The target was a HEAT repeat domain-containing protein from Sphingobacteriaceae.

Target sequence: MKDNDLKTYRQMLDALQFKELEYALGKLSFGDRKDAIHLLAYNSDTDESNLTIYTFLQSLLYKHESVEVHFFASQVMAFTLNHVDKAELIGLFHALRASELDPQDADILEYLLYFNHIPEKLLGDGKAIEIAKQVILKKPESKAAQLTLAKLAYK

Starting minibinder sequence: MKKRKKRLLKLMEQLAEQALFFDSPVVREPLLRYFRIVLAEYLSASDGDEISPEEARKLRRLYRPLE

Structure prediction before any mutation:
Amino acid sequence: MKDNDLKTYRQMLDALQFKELEYALGKLSFGDRKDAIHLLAYNSDTDESNLTIYTFLQSLLYKHESVEVHFFASQVMAFTLNHVDKAELIGLFHALRASELDPQDADILEYLLYFNHIPEKLLGDGKAIEIAKQVILKKPESKAAQLTLAKLAYK
Amino acid sequence: MKKRKKRLLKLMEQLAEQALFFDSPVVREPLLRYFRIVLAEYLSASDGDEISPEEARKLRRLYRPLE
């Protein structure tokens, strides 16, 4: 993705031109679109976080709620912006919502275990054990689920 | 520049830790893709010169387990 394109996307975001931004990002491959959103969320040149990117993602969900956008919003908040107060909690909300929309997806269930793995334990141990057991039934090789059960099931 | 490099390094450390926690490509691939972007920005922040041997070892320790 070119630097001039990123500058244009930032201008659209800062001007709250969400329809224009969605259209412009829609021309990118799936991977490049994800990359652009991470770079819009955190500008390493200026050490600035732009929470308006979260508002943009929510506008997409409001128009058409999807597992994909919830999952990506969770990753942006829990990883890219995790230095922002309460960002990991916002990430958990979107992860839970993604799981509600696709309850059989073992990858989303495995992802939820991260929120128990972090020191804050935003996802409680009882829920994490329950989820890890479900993950193991579908993905016996899941290291995240195995680790969760090993750490928690003996207490 | 040094503040930027410190932030980028901390972000790389977090992404590497998170990627190692997951087996799923659905979760792991976006993290690895973003890690590579952050790494490229870190190297660019070095003004094109080769990074120090100490920096190189630190970056290799982060990158190697992700391979």

All structures and effects described here came from computational prediction, and none was confirmed by experiment.

The first mutant combined L11M, F21Y and S24Q and was inferior to the starting design by the score. The edits exchanged one greasy side chain for another and added a hydroxyl to an aromatic ring, both in the binder's first helix, and lengthened a polar residue in the following loop. Neither design could be placed reliably on the target, so contacts offered no explanation. The starting design remained the current lead.

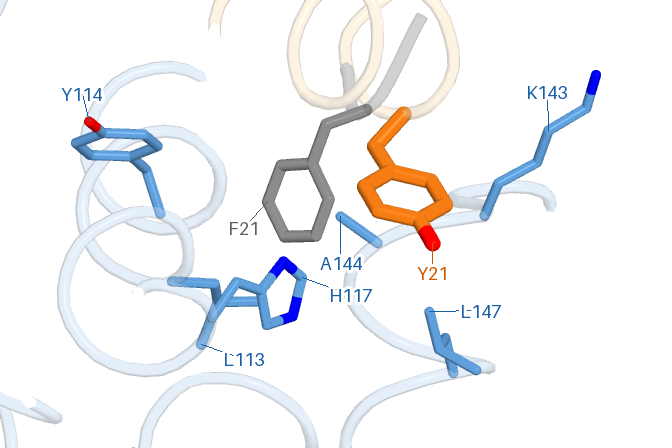
F21Y is shown with the old side chain in gray, the new one in orange, and target residues Leu113, Tyr114, His117, Lys143, Ala144 and Leu147 in blue. Only one of the repeated predictions is pictured each time, with dashes for its possible hydrogen bonds; some don't hold up in repeat predictions, and the text doesn't count them.

Q18V, P30L and L31V together were predicted to be damaging. This mutant put β-branched valines into the first and second helices and replaced a second-helix proline with leucine. Its position on the target was uncertain, and the loss could not be assigned to any one edit.

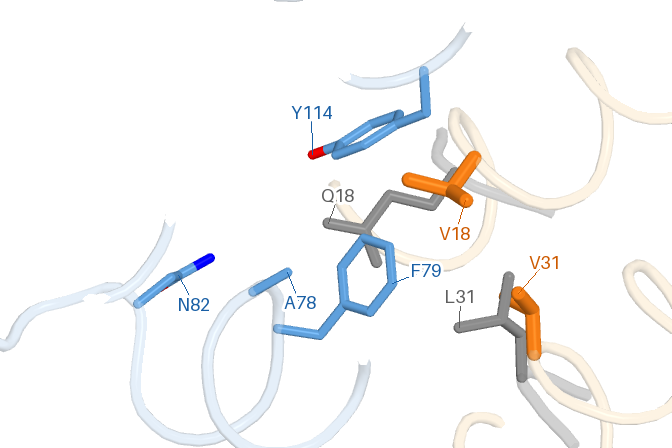
Q18V and L31V are shown with target residues Ala78, Phe79, Asn82 and Tyr114.

P30H, made alone, was expected to hurt. Histidine restored the backbone NH that proline lacks and offered a polar ring, but no dependable binding mode emerged. Removing the proline was evidently not enough.

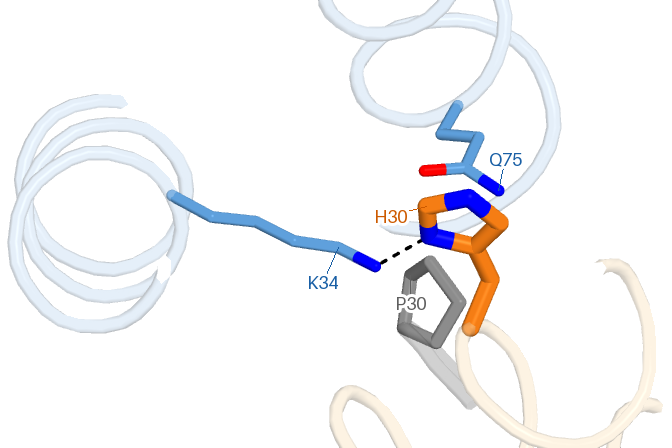
P30H is shown with target residues Lys34 and Gln75.

With Q18N, F21D and I37K, the modelled interface deteriorated. The edits shortened an amide side chain and turned hydrophobic residues in the first and second helices into charged ones. That reduced the nonpolar surface available for burial, although the docking was too doubtful to establish this as the cause.

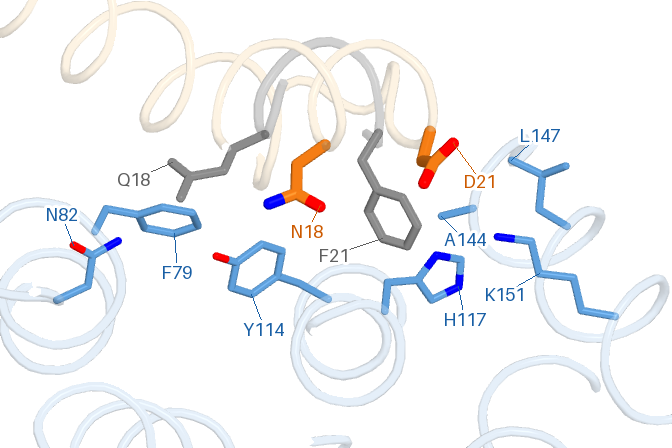
F21D and Q18N are shown with target residues Phe79, Asn82, Tyr114, His117, Ala144, Leu147 and Lys151.

Y34N was predicted to destabilize the complex. It replaced a broad aromatic ring in the binder's second helix with a small amide, which offers less surface and favors helices less. No trustworthy contacts were available before or after the edit.

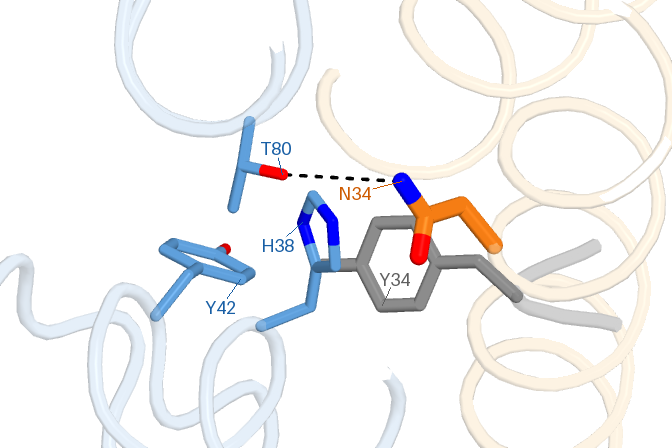
Y34N is shown with target residues His38, Tyr42 and Thr80.

The D23H mutant was inferior by the score. A negative charge in the loop between the binder's first two helices gave way to a larger, mostly neutral ring. The arrangement of the two proteins stayed unresolved, leaving the result unexplained.

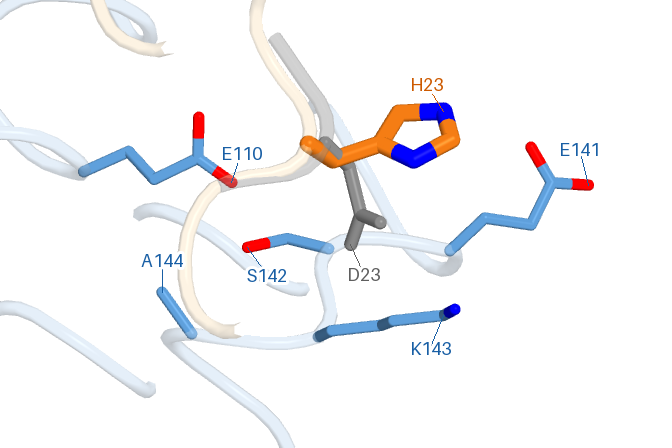
D23H is shown with target residues Glu110, Glu141, Ser142, Lys143 and Ala144.

L11Y was also expected to hurt. Tyrosine brought aromatic bulk and a hydroxyl to the first helix without giving the binder a well-defined place on the target.

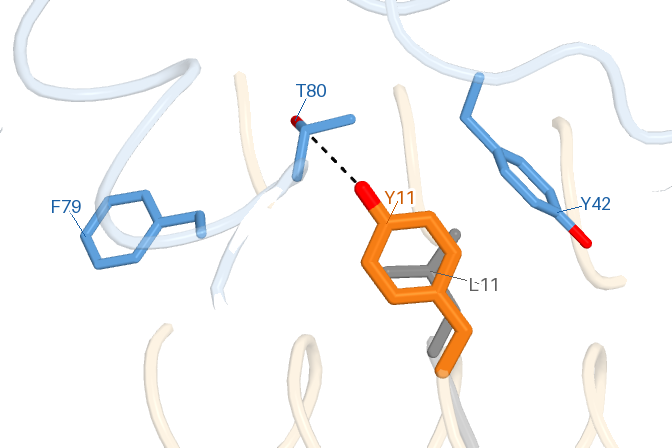
L11Y is shown with target residues Tyr42, Phe79 and Thr80.

The combination of Q14F, Q18F and D23K was predicted to be damaging. It replaced glutamines a turn apart on the first helix with phenylalanines and reversed the charge in the loop. The added aromatic surface produced no credible docking, and the separate effects were unknown. The starting design was still the current lead.

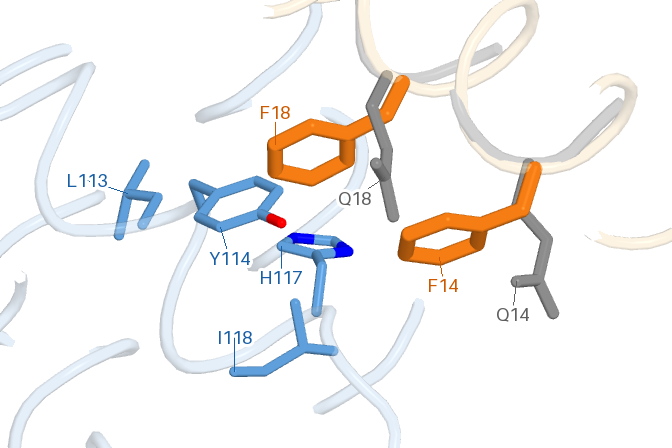
Q18F and Q14F are shown with target residues Leu113, Tyr114, His117 and Ile118, with the old binder laid onto the new pose.

P30N was predicted to be advantageous. The proline-containing design had lacked a reliable placement, but the binder now settled on the target, with its Asn30 lying against target Phe72 and Gln75 and hydrogen bonding to Gln75. Since histidine had scored worse here, as had leucine alongside other edits, the gain probably depended on a compact amide that suited this polar partner. The mutant became the current lead.

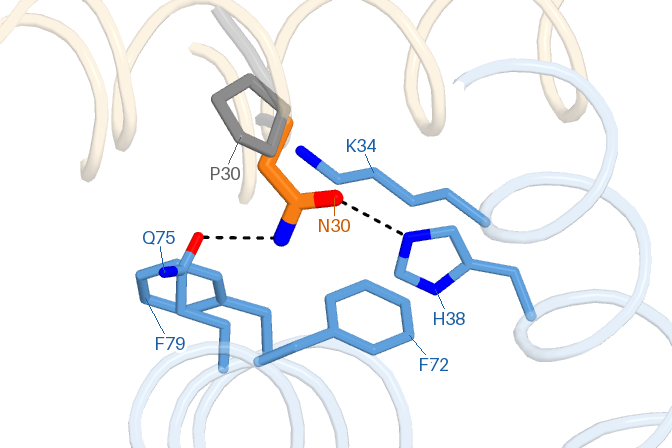
P30N is shown with target residues Lys34, His38, Phe72, Gln75 and Phe79.

On this background, Q14E was expected to hurt. Gln14, in the binder's first helix, had formed a hydrogen bond with Asn82 in a target loop. Glutamate kept the shape but exchanged the amide for a charged group that could only accept hydrogen bonds. The mutant's placement became uncertain, so the fate of that bond could not be judged, and the edit was dropped.

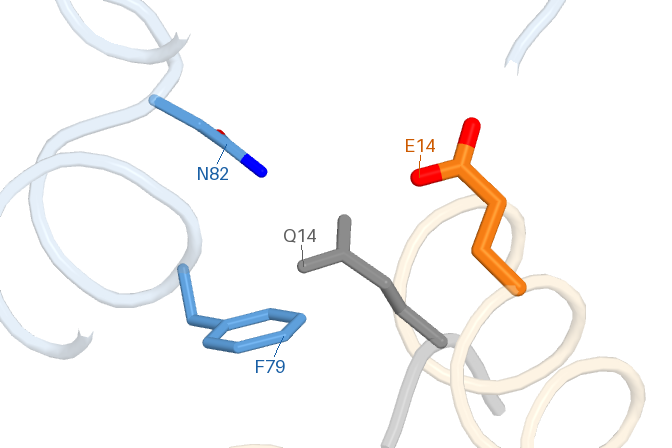
Q14E is shown with target residues Phe79 and Asn82.

F21V was predicted to destabilize the complex severely. In the current lead, the binder's Phe21 rested in a largely hydrophobic patch formed by Leu113, Tyr114, His117, Ala144 and Leu147 on the target's helices. With valine, the binder no longer docked convincingly. Valine is nonpolar too, but was probably too short to cover the patch.

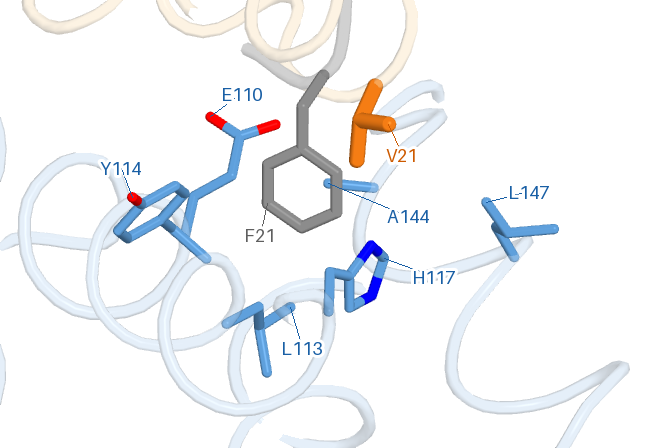
F21V is shown with target residues Glu110, Leu113, Tyr114, His117, Ala144 and Leu147.

The modelled interface deteriorated sharply with F21Q as well. Glutamine reaches farther than valine, but it offered a flexible, polar side chain to the same greasy surface, and the defined binding mode again disappeared. Together these mutants suggested that the site needed both the size and the nonpolar face of phenylalanine. The earlier tyrosine and aspartate variants were consistent with this, though both came with other edits. Phe21 was kept.

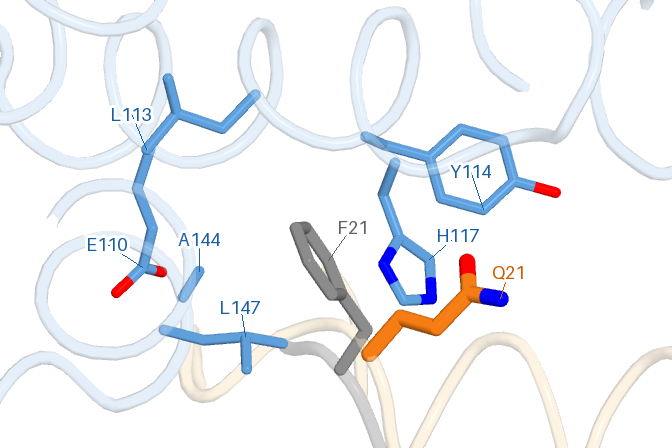
F21Q is shown with target residues Glu110, Leu113, Tyr114, His117, Ala144 and Leu147, with the variant laid onto the earlier design's pose.

L11K was predicted to be highly advantageous. The binder's Leu11 had made no consistent contact with the target, whereas Lys11 hydrogen bonded to the backbone of target Phe79 and to Asn82. Farther along the same helix, binder Arg4 gained contact with target Ser44, including a hydrogen bond to its backbone.

Lysine's long chain and terminal amino group are well suited to reaching carbonyl oxygens, and these new bonds plausibly steadied the whole first helix. Neither tyrosine nor the methionine tried earlier could offer such a charged donor, although both had been tested before P30N. This mutant, carrying P30N and L11K, became the current lead.

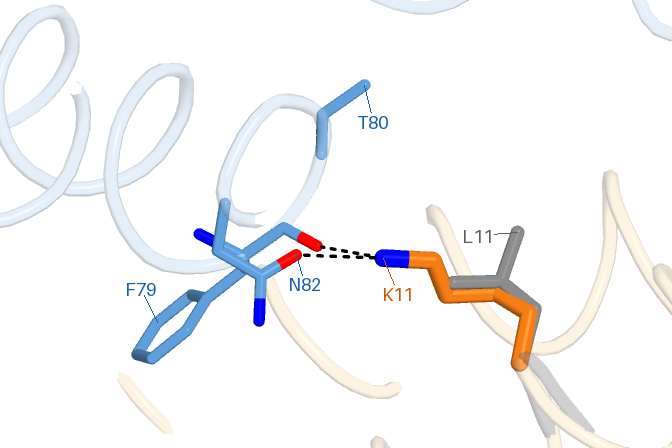
L11K is shown with target residues Phe79, Thr80 and Asn82.

D23S was predicted to be tolerated, with essentially no change. The binder's Asp23 had touched target Lys143 and hydrogen bonded to its backbone, but it also sat close to the like charge of target Glu110. Serine removed that repulsion and added a hydrogen bond to Glu110 while losing the Lys143 contacts. The bond from the binder's backbone to Glu110 persisted. The gains and losses seemed to cancel, and Asp23 stayed.

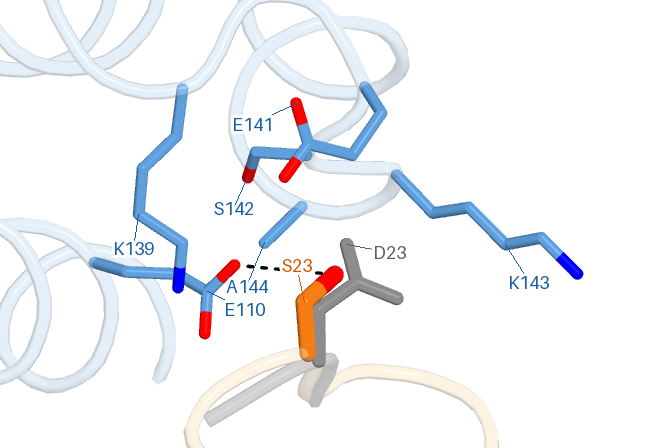
D23S is shown with target residues Glu110, Lys139, Glu141, Ser142, Lys143 and Ala144.

Q14E was tried again, now with Lys11 present, and was predicted to be neutral. Glu14 hydrogen bonded to target Asn82 just as Gln14 had, which is reasonable because an asparagine amide can both donate and accept. The contrast with the earlier result suggested that a better anchored helix could absorb the edit, perhaps helped by the positive Lys11 a turn away. The current lead kept Gln14.

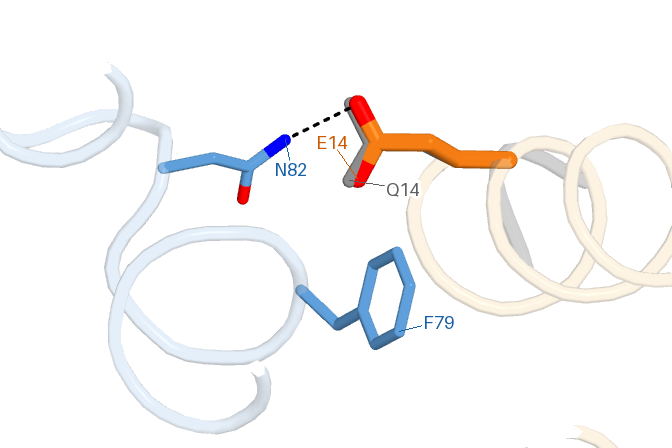
Q14E is shown with target residues Phe79 and Asn82.

The Q18I mutant was about level with the current lead by the score. Gln18, in the binder's first helix, had lain against target Phe79 and Tyr114 and hydrogen bonded to Tyr114. Isoleucine gave up the bond but stayed against both rings, where its nonpolar surface may have compensated. The edit was not carried forward on its own.

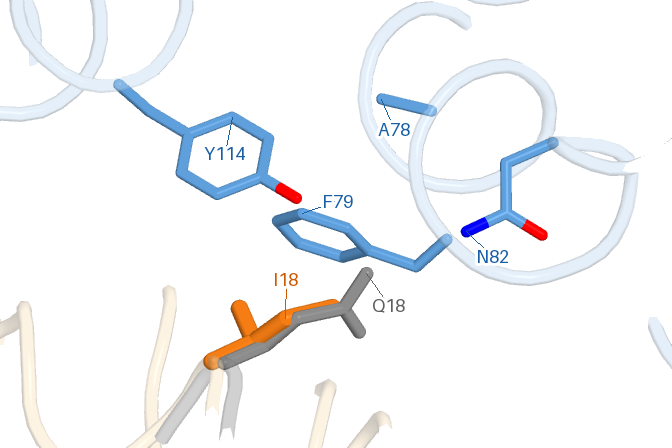
Q18I is shown with target residues Ala78, Phe79, Asn82 and Tyr114.

Q18I combined with S24A and V26N was predicted to stabilize the complex. Binder Ile18 again traded the hydrogen bond to target Tyr114 for purely nonpolar contact with Phe79 and Tyr114. In the binder's loop, Ala24 preserved both the contact with target Asp107 and the backbone hydrogen bond to Glu110, so the serine hydroxyl appeared dispensable. In the second helix, Asn26 stayed against target Phe71, as valine had, and added a hydrogen bond to Gln75.

That bond was an attractive explanation, since Q18I alone had been neutral and the contacts at position 24 were unchanged. Neither V26N nor S24A was tested alone, however, so the credit belonged to the combination. All three edits were kept.

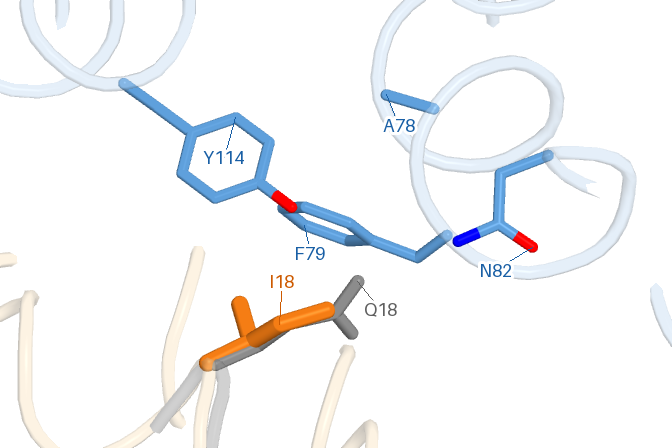
Q18I is shown with target residues Ala78, Phe79, Asn82 and Tyr114.

This mutant was the best design overall. It carried L11K, Q18I, S24A, V26N and P30N, was far superior to the start by the score, and had a confidently predicted interface.

Final minibinder sequence: MKKRKKRLLKKMEQLAEIALFFDAPNVRENLLRYFRIVLAEYLSASDGDEISPEEARKLRRLYRPLE

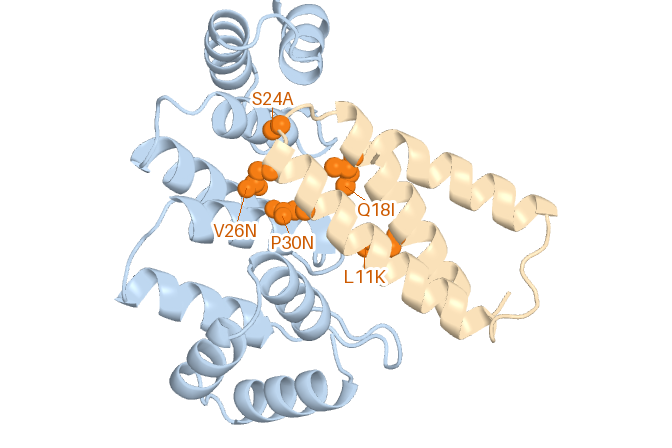
The whole final complex is shown with the target in pale blue, the binder in pale orange and the side chains that differ from the start as orange spheres.

Against this target, the predictions favored a hydrophobic center bordered by well-placed polar groups. The clearest requirement was phenylalanine at binder position 21, covering target Leu113, Tyr114, His117, Ala144 and Leu147. Binder Ile18, Phe22, Val27 and Leu31 gathered around target Phe79, with some also reaching Phe71, Tyr111 or Tyr114. Binder Tyr34 lay against target His38 and Thr80, and Ile37 against Asp35 and Leu39.

Around that center, the models favored lysine at binder position 11, donating to the target's Phe79 backbone and Asn82, and asparagine at position 30, bonding to target Gln75 and Lys34. Asparagine at 26 also reached Gln75, though its separate value was unproven. Binder Arg4, Arg7 and Glu41 engaged the target loop containing Tyr42, Ser44, Asp45 and Asp47. Salt bridges joined binder Arg7, Arg33 and Asp23 to target Asp47, Asp35 and Lys143, respectively. Several of these residues were never varied, so only the modelled contacts supported their roles.

There was predicted latitude for glutamine or isoleucine at binder position 18, aspartate or serine at 23, and glutamine or glutamate at 14 once Lys11 was present. The predictions argued most strongly against a smaller or polar replacement for Phe21, and also disfavored leucine at 11 and proline at 30. Tyrosine at 11, histidine at 23 or 30 and asparagine at 34 looked unfavorable too, but that evidence was weaker because it came from designs with no settled position on the target.